The antibody Fv covered a patch of strands and adjoining loops on a multiubiquitin domain-containing protein from Actinomycetes, a surface that mixed charged side chains with a few aliphatic ones. All structures and effects on binding described here were computed by a structure prediction model, and none was measured.

Target sequence: MTATRTEPLAGSERQKEKDFVIVVNGVQHDLESAILHYEELVAIAFPVPPAPDTRYTVTYRKAKDPNHEGSLAPGQWVEVKKKGTIINVKTTNRS

Starting Fv: VH: QVQLLQGGAGLLKPSETLSLTCAVYGGSLSDYDWSWIRQPPGKGLEWIGEIYPEGVPFYNPSLESRISISVDTSKNQVFLRVRFVTAADTAVYFCSGTREGYEDGSILNIWGQGTMVTVSS VL: DIVMTQSPLSLPVTPGEPASISCRSSQSLEDSNGKSDLVWYLQKPGQAPHLLIYLASRRFSGVPGRFSGSGSGTDFTLKISRVEVEDVGVYYCMQDDSLMDTFGQGTKLEIK

Modelled complex:
Amino acid sequence: MTATRTEPLAGSERQKEKDFVIVVNGVQHDLESAILHYEELVAIAFPVPPAPDTRYTVTYRKAKDPNHEGSLAPGQWVEVKKKGTIINVKTTNRS
Amino acid sequence: QVQLLQGGAGLLKPSETLSLTCAVYGGSLSDYDWSWIRQPPGKGLEWIGEIYPEGVPFYNPSLESRISISVDTSKNQVFLRVRFVTAADTAVYFCSGTREGYEDGSILNIWGQGTMVTVSS
Amino acid sequence: DIVMTQSPLSLPVTPGEPASISCRSSQSLEDSNGKSDLVWYLQKPGQAPHLLIYLASRRFSGVPGRFSGSGSGTDFTLKISRVEVEDVGVYYCMQDDSLMDTFGQGTKLEIK
Repeated sequence: MTATRTEPLAGSERQKEKDFVIVVNGVQHDLESAILHYEELVAIAFPVPPAPDTRYTVTYRKAKDPNHEGSLAPGQWVEVKKKGTIINVKTTNRS
Repeated sequence: QVQLLQGGAGLLKPSETLSLTCAVYGGSLSDYDWSWIRQPPGKGLEWIGEIYPEGVPFYNPSLESRISISVDTSKNQVFLRVRFVTAADTAVYFCSGTREGYEDGSILNIWGQGTMVTVSS
Repeated sequence: DIVMTQSPLSLPVTPGEPASISCRSSQSLEDSNGKSDLVWYLQKPGQAPHLLIYLASRRFSGVPGRFSGSGSGTDFTLKISRVEVEDVGVYYCMQDDSLMDTFGQGTKLEIK
């Protein structure tokens, strides 16, 4: 009982099981979750925001859900395939 | 009307490097994801790997240490290399391009004619 | 890795009769929207494979209406309502939901 409740610790004793391989702005990322939110993808692409009010255009292809390709708005999410989902995150300069 | 024309050596000795090309006519490399698939004589299809327009390859794990897939945009070509070939690499090799439609889920799919590769024993 | 298992492996059919080919995956291919990334190909003799069905049930452009795909999750079926002579060849299912693409073993459809 105790093993299944606490055995996998995030980060330190994790099985290092990365079930998903995606590409964000041309760079591979190994992930544990199939569900990726707009905010997570932005943080992956731009860990340090270039400016406080930066807006982002997030597009995807080879995804599972909601479509094989499309765009994400803030608060939306995409379900990725175990491999090959492509994410592009660009900054948009709006006044 | 995109067409794929395959080229490269068809007869190899063991330990040589297999090099195959897939020339793209009537379209751009950036419009498709490119795959290599092989078929040993009388047997089924085996996925070798793929490469996306962003230049990132994905490989069949059983072959990963020996293969590379690349593109040359100046020549509008996709390449497959298989190092240290053996008789088990004897097969017809196909290239294929796939493009998924934006948000509607439609698909484009094209195949090369295949290149027979024989590795002597 | 997801294993794709087809049955039957050999399918002799009289022209005009229906045909049905089964494909089973070792893991569910279903996404959160209920769709499954399952593809059917036909390889006619001496040719490269060509796409028949994608997303388990959508006909590729130009594929005759006598071809239909169905199923979800782990169990999928390709049906030909009335087999024609030009339908001979080897049918493959394929999944592209895992870290690698995998094909079924193939089903050889022949006229008896």

Numbering ran sequentially along each chain. Antibody residues are marked VH or VL, and unmarked residues belong to the target. Each mutant was built on and compared with the template, the best design up to that point, initially the starting Fv.

The first mutant, E to A at position 30 of VL, left predicted binding about the same. In this CDR-L1 position both side chains only grazed K64, so the glutamate had little to lose. The template stayed.

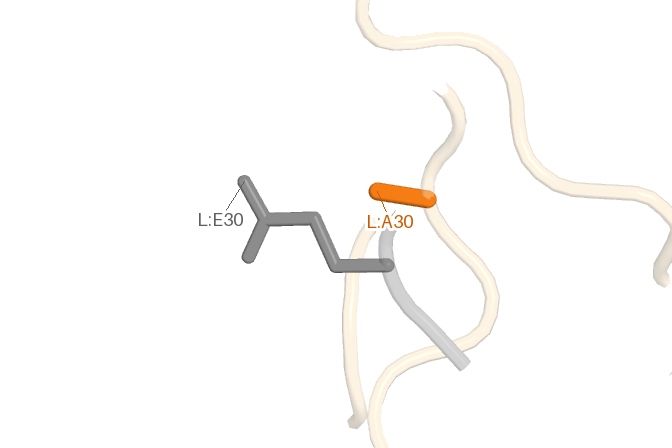
E to A at VL position 30, with the old side chain gray and the new one orange; target residues, blue in the close-ups, are too distant to appear here. Dashes in these pictures mark polar contacts in a single prediction; some don't hold up in repeat predictions, and the text doesn't count them.

Two VL swaps, S to T at position 32 and L to H at position 99, gave a better predicted binder, which became the template. In CDR-L1, threonine kept serine's hydrogen bonds to E79 and packed against it, but lost the bond to D65. In CDR-L3, leucine had rested on K83, whereas histidine hydrogen-bonded to the side chain and backbone of D19 and lay against D19 and K82. VL K35 also gained a bond to the P66 backbone. Either swap or both could have been responsible.

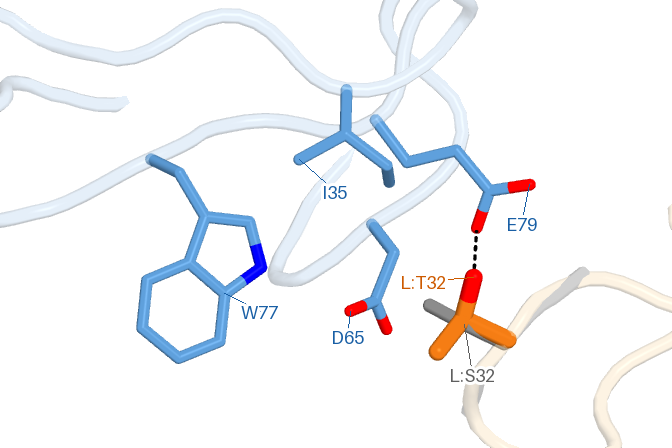
S to T at VL position 32, with target I35, D65, W77 and E79.

Changing Y to L at position 52 and E to H at position 54 of VH was expected to hurt. In CDR-H2, tyrosine had covered K62, G84 and I86, while leucine reached only G84. Histidine lay against V23 and G26 in place of glutamate's salt bridge to R61, and VH D33 lost its own bridge to R61. Reduced packing and charge pairing probably outweighed a few new contacts, though the swaps were not tested separately.

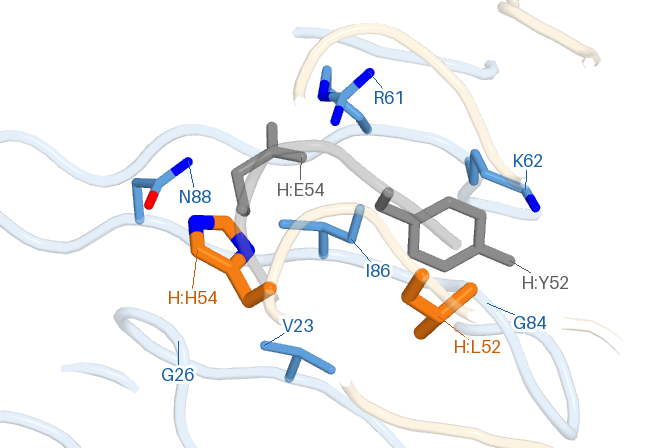
Y to L at VH position 52 and E to H at VH position 54, with target V23, G26, R61, K62, G84 and I86.

With D to E at position 33 of VH, the Fv was predicted to bind more weakly. This CDR-H1 aspartate had formed salt bridges with both R61 and K62, and the mutant could not be placed reliably on the target. Since the charge was conserved, side-chain length appeared to matter.

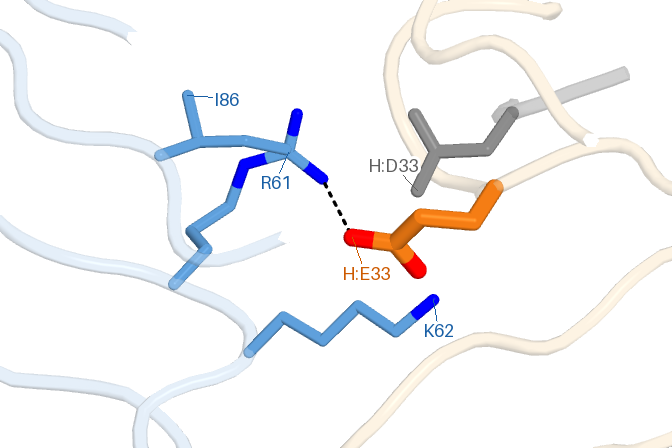
D to E at VH position 33, with target R61, K62 and I86.

The swap of F to A at position 58 of VH was inferior by the score. The CDR-H2 ring had lain across V21, V23, K83 and G84, and with alanine the binding mode became uncertain. A methyl group presumably could not cover this largely nonpolar patch.

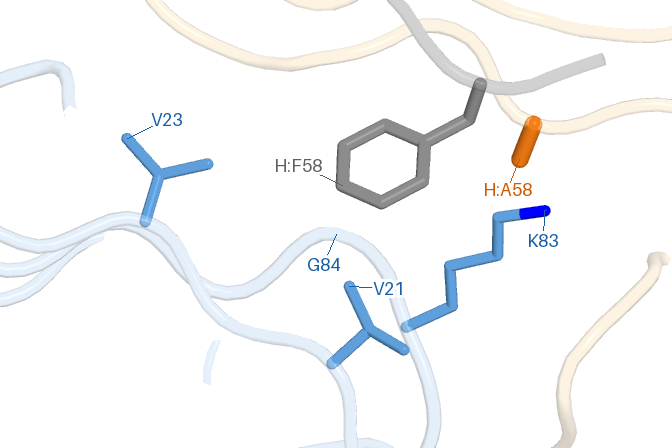
F to A at VH position 58, with target V21, V23, K83 and G84.

S to G at position 98 of VL was expected to help and was carried forward. Neither residue did more than brush K82 and K83, but the neighboring VL D97 gained a backbone-to-backbone hydrogen bond with K82. Glycine's flexibility may have let CDR-L3 settle against the target.

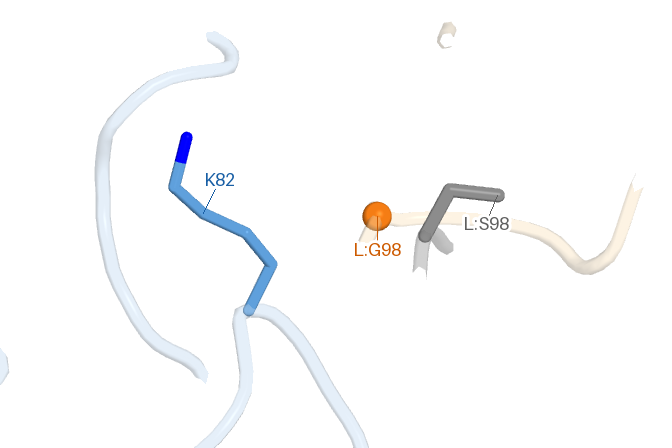
S to G at VL position 98, with target K82.

Predicted binding was essentially unchanged by M to L at position 100 of VL, and the template was retained. Both CDR-L3 side chains sat at the fringe of K83. VH R99 gained a salt bridge with E69 but also approached the like-charged R61, effects that may have offset each other.

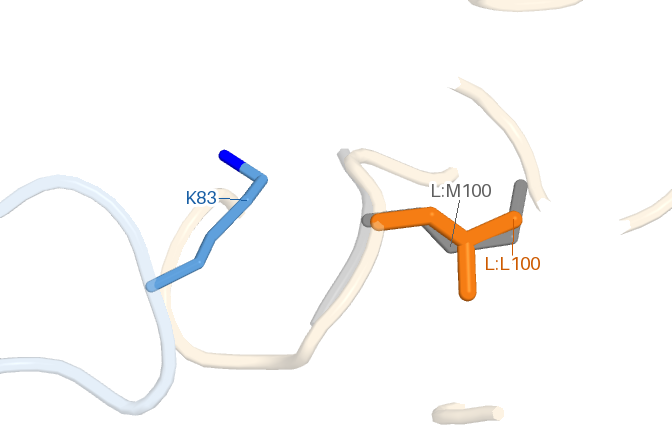
M to L at VL position 100, with target K83.

The mutant with T to N at position 32 of VL scored level with the template and was not adopted. Asparagine gave up the hydrogen bonds that threonine made to D65 and E79 in this template, and the VL D97 backbone bond to K82 also disappeared. The contacts did not explain why these losses were tolerated.

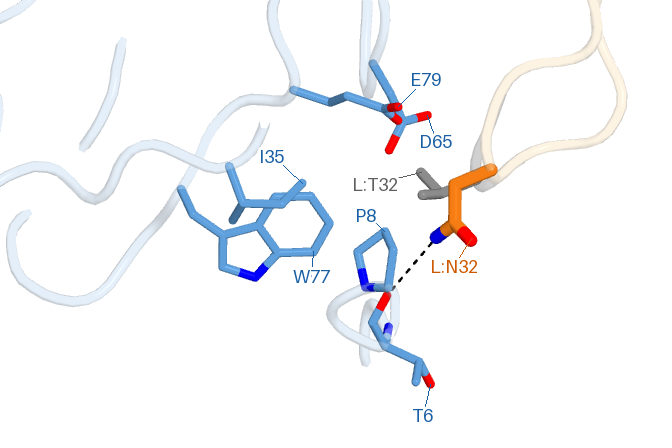
T to N at VL position 32, with target residues including D65, W77 and E79.

D to Y at position 31 of VL was likewise expected to make little difference, and was set aside. The CDR-L1 aspartate had packed against K64 and D65, close to the negative charges of D65 and E79, whereas tyrosine touched only K64. Relief of that repulsion may have been balanced by lost contacts, including the VH E100 hydrogen bond to H68.

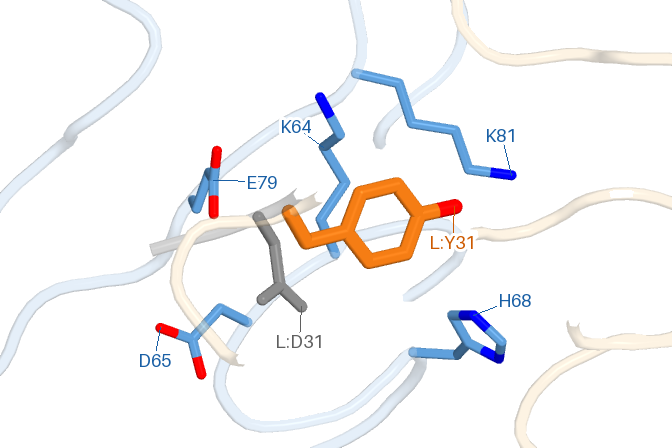
D to Y at VL position 31, with target K64, D65, H68, E79 and K81.

Combining D to P at position 31 with T to D at position 32 of VL produced a poorer predicted binder. Proline still touched K64, but the new aspartate made no lasting contact, and VL D97 lost its packing on K64 and backbone bond to K82. Asparagine had shed the position 32 hydrogen bonds without penalty, so a negative charge near D65 and E79, or proline's constraint on the loop, was a likelier cause.

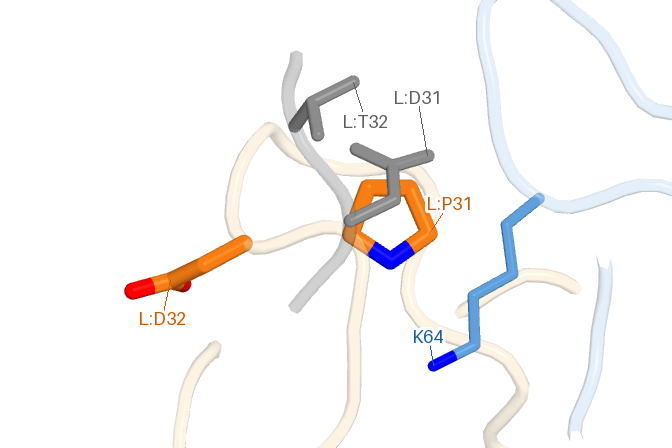
D to P at VL position 31 and T to D at VL position 32, with target K64 and the old binder laid onto the new pose.

D to I at position 33 of VH was predicted to weaken binding. Isoleucine packed against K62 and I86 but could form neither of aspartate's salt bridges. Nearby, VH E54 lost its bridge to R61 and VH Y52 left K62 and G84. New polar contacts, including a bridge from VH E50 to K62, apparently did not compensate.

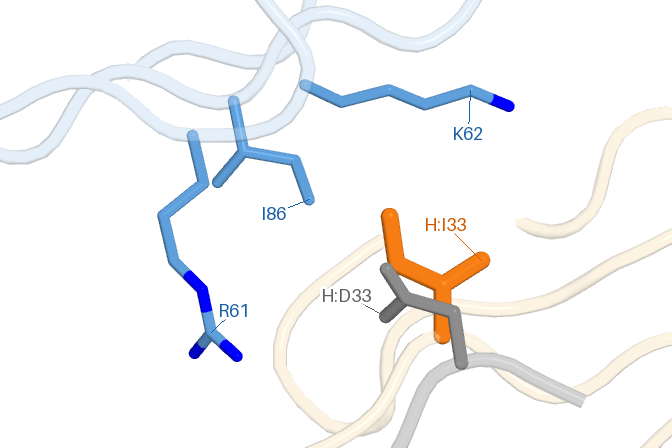
D to I at VH position 33, with target R61, K62 and I86.

Swapping Y to L at position 102 of VH had no clear effect on the score, so the template stood. The CDR-H3 tyrosine had lain against E69 and G70 and hydrogen-bonded to S71, while leucine made no consistent contact. Those interactions therefore seemed dispensable.

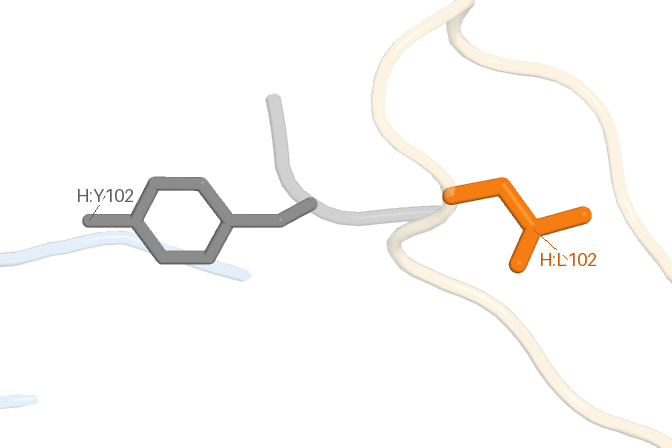
Y to L at VH position 102, with the old binder laid onto the new pose and no target residue near enough to draw.

The mutant carrying E to Q at position 50 of VH was a poorer predicted binder. The CDR-H2 glutamate had formed a salt bridge with K83, which glutamine scarcely reached. As the two side chains have nearly the same shape, the charge was probably what counted.

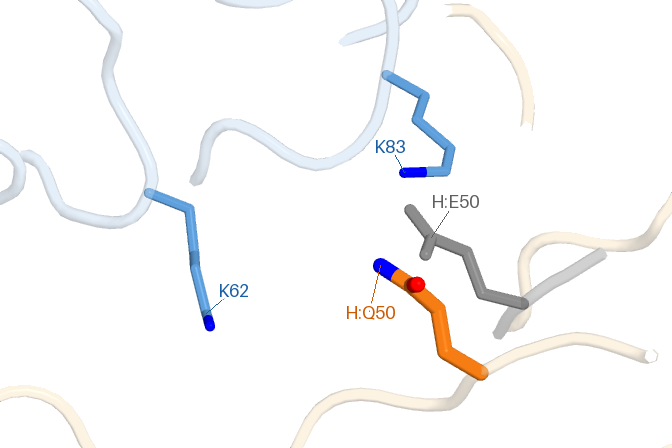
E to Q at VH position 50, with target K62 and K83.

D to P at position 37 of VL was expected to hurt. This CDR-L1 aspartate had hydrogen-bonded to H68 and paired with K81, and proline held on to neither. The cost could have come from the missing carboxylate, a distorted backbone or both.

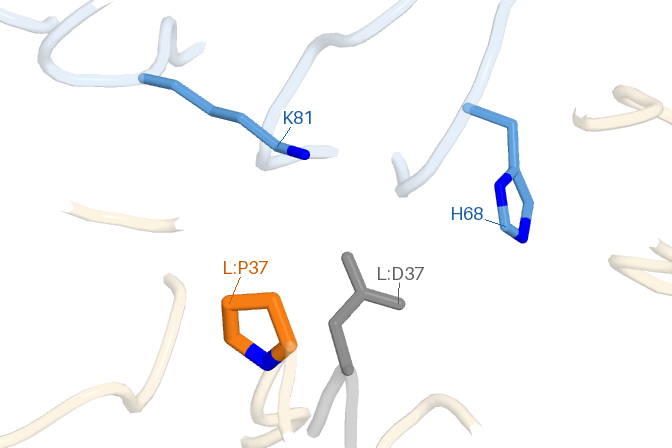
D to P at VL position 37, with target H68 and K81.

After N to S at position 33 of VL, the Fv was predicted to bind more tightly, and this mutant became the template. The smaller CDR-L1 residue kept the hydrogen bond to D65 but no longer packed against it. In CDR-H3, VH E100 exchanged its hydrogen bond to H68 for one to the K62 backbone and packed against K62. The benefit may thus have come from a small resettling of the interface.

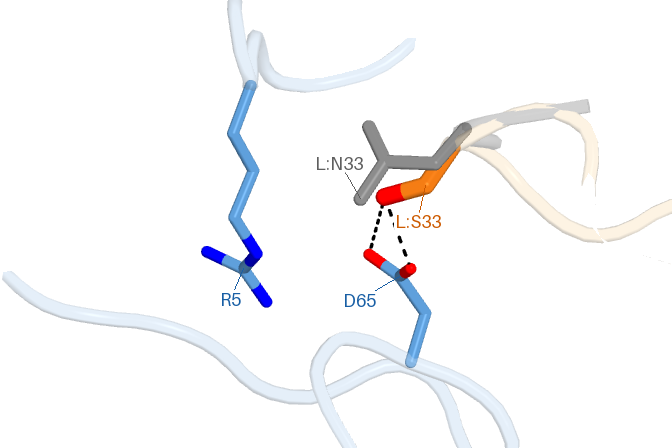
N to S at VL position 33, with target R5 and D65 and the old binder laid onto the new pose.

D to F at position 101 of VL was far inferior by the score. The CDR-L3 aspartate had joined VH E50 in pairing with K83, and the mutant yielded no dependable model of the complex. A bulky, uncharged ring probably both removed that pairing and crowded the lysine.

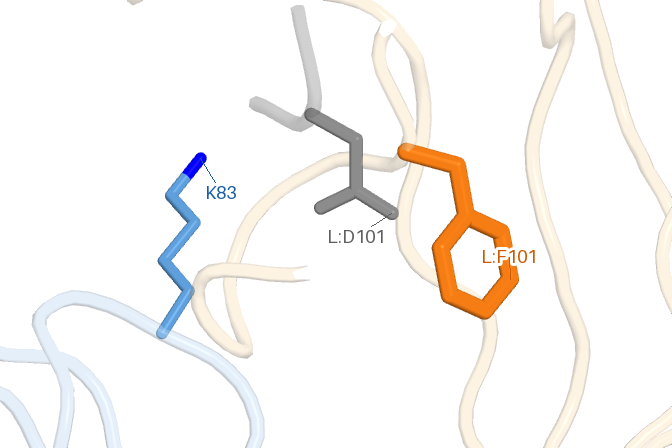
D to F at VL position 101, with target K83.

Together, D to E at position 33 and E to S at position 103 of VH were predicted to bind more weakly. Glutamate at position 33 kept the salt bridge to K62 but not to R61. In CDR-H3, serine lost the backbone hydrogen bond to E69 and the packing against G70. The position 33 swap had already hurt alone in an earlier template, so the effect of serine remained unresolved.

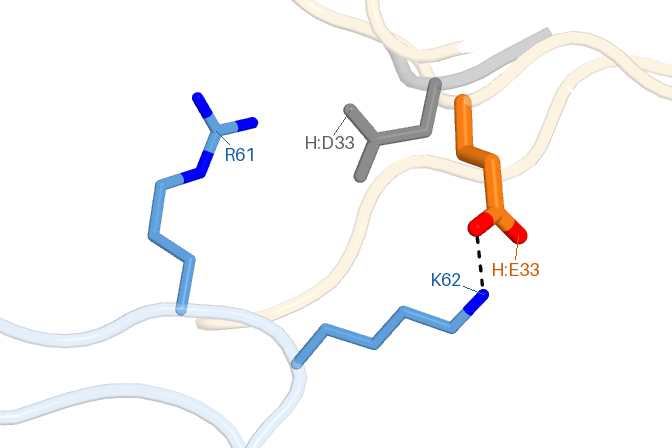
D to E at VH position 33, with target R61 and K62.

E to I at position 100 of VH, paired with S to H at position 33 of VL, was inferior by the score. Isoleucine stayed against H68 but lost glutamate's contacts with K62, and histidine rested on P66 instead of bonding to D65. VH Y102 and VH E103 also lost their hydrogen bonds to S71 and E69. The loss of polar contacts was a plausible cause, but could not be assigned to either swap.

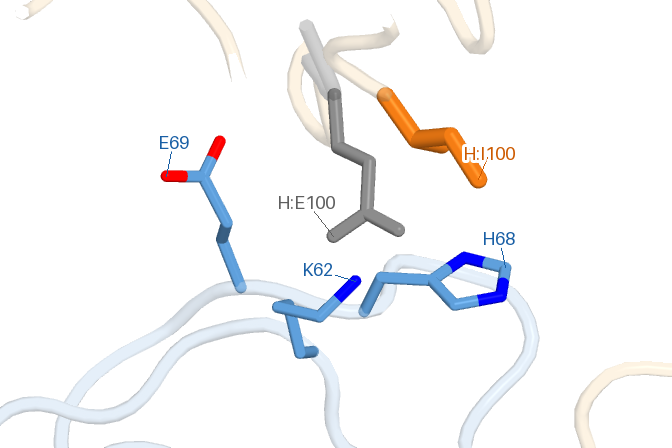
E to I at VH position 100, with target K62, H68 and E69.

The best design overall carried four swaps, all in VL: S to T at position 32, N to S at position 33, S to G at position 98 and L to H at position 99. It was a far better predicted binder than the starting Fv, and its interface was modelled with confidence.

Final Fv: VH: QVQLLQGGAGLLKPSETLSLTCAVYGGSLSDYDWSWIRQPPGKGLEWIGEIYPEGVPFYNPSLESRISISVDTSKNQVFLRVRFVTAADTAVYFCSGTREGYEDGSILNIWGQGTMVTVSS VL: DIVMTQSPLSLPVTPGEPASISCRSSQSLEDTSGKSDLVWYLQKPGQAPHLLIYLASRRFSGVPGRFSGSGSGTDFTLKISRVEVEDVGVYYCMQDDGHMDTFGQGTKLEIK

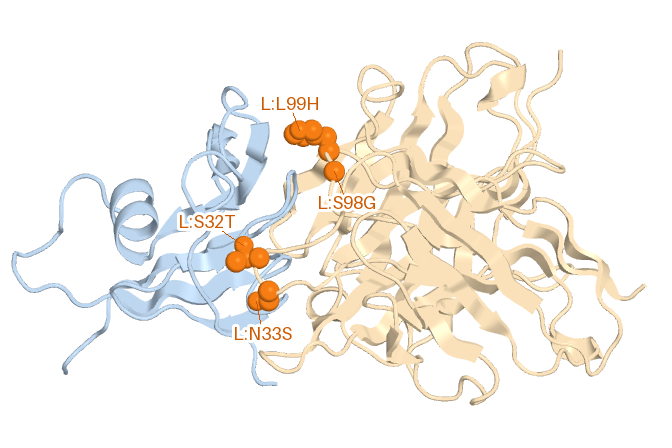
The whole final complex, with the target pale blue, the binder pale orange and the side chains that differ from the start as orange spheres.

Overall, the predictions favored a binder that met the target's basic residues with well-placed carboxylates: VH E50 and VL D101 for K83, VL D37 for K81, and specifically aspartate at VH position 33 for R61 and K62. They also favored the large ring of VH F58 over V21 and V23. Evidence for keeping VH Y52, VH E54 and VH E100 came only from paired swaps, as did that for VL H99 against D19. Small residues suited two loop positions, serine at VL position 33 beside D65 and glycine at VL position 98 beside K82. VL positions 30, 31, 32 and 100 and VH position 102 each tolerated a single swap. The changes to avoid were neutralizing the key carboxylates, lengthening VH D33, trimming VH F58, combining proline and aspartate at VL positions 31 and 32, and above all replacing VL D101 with a bulky nonpolar ring.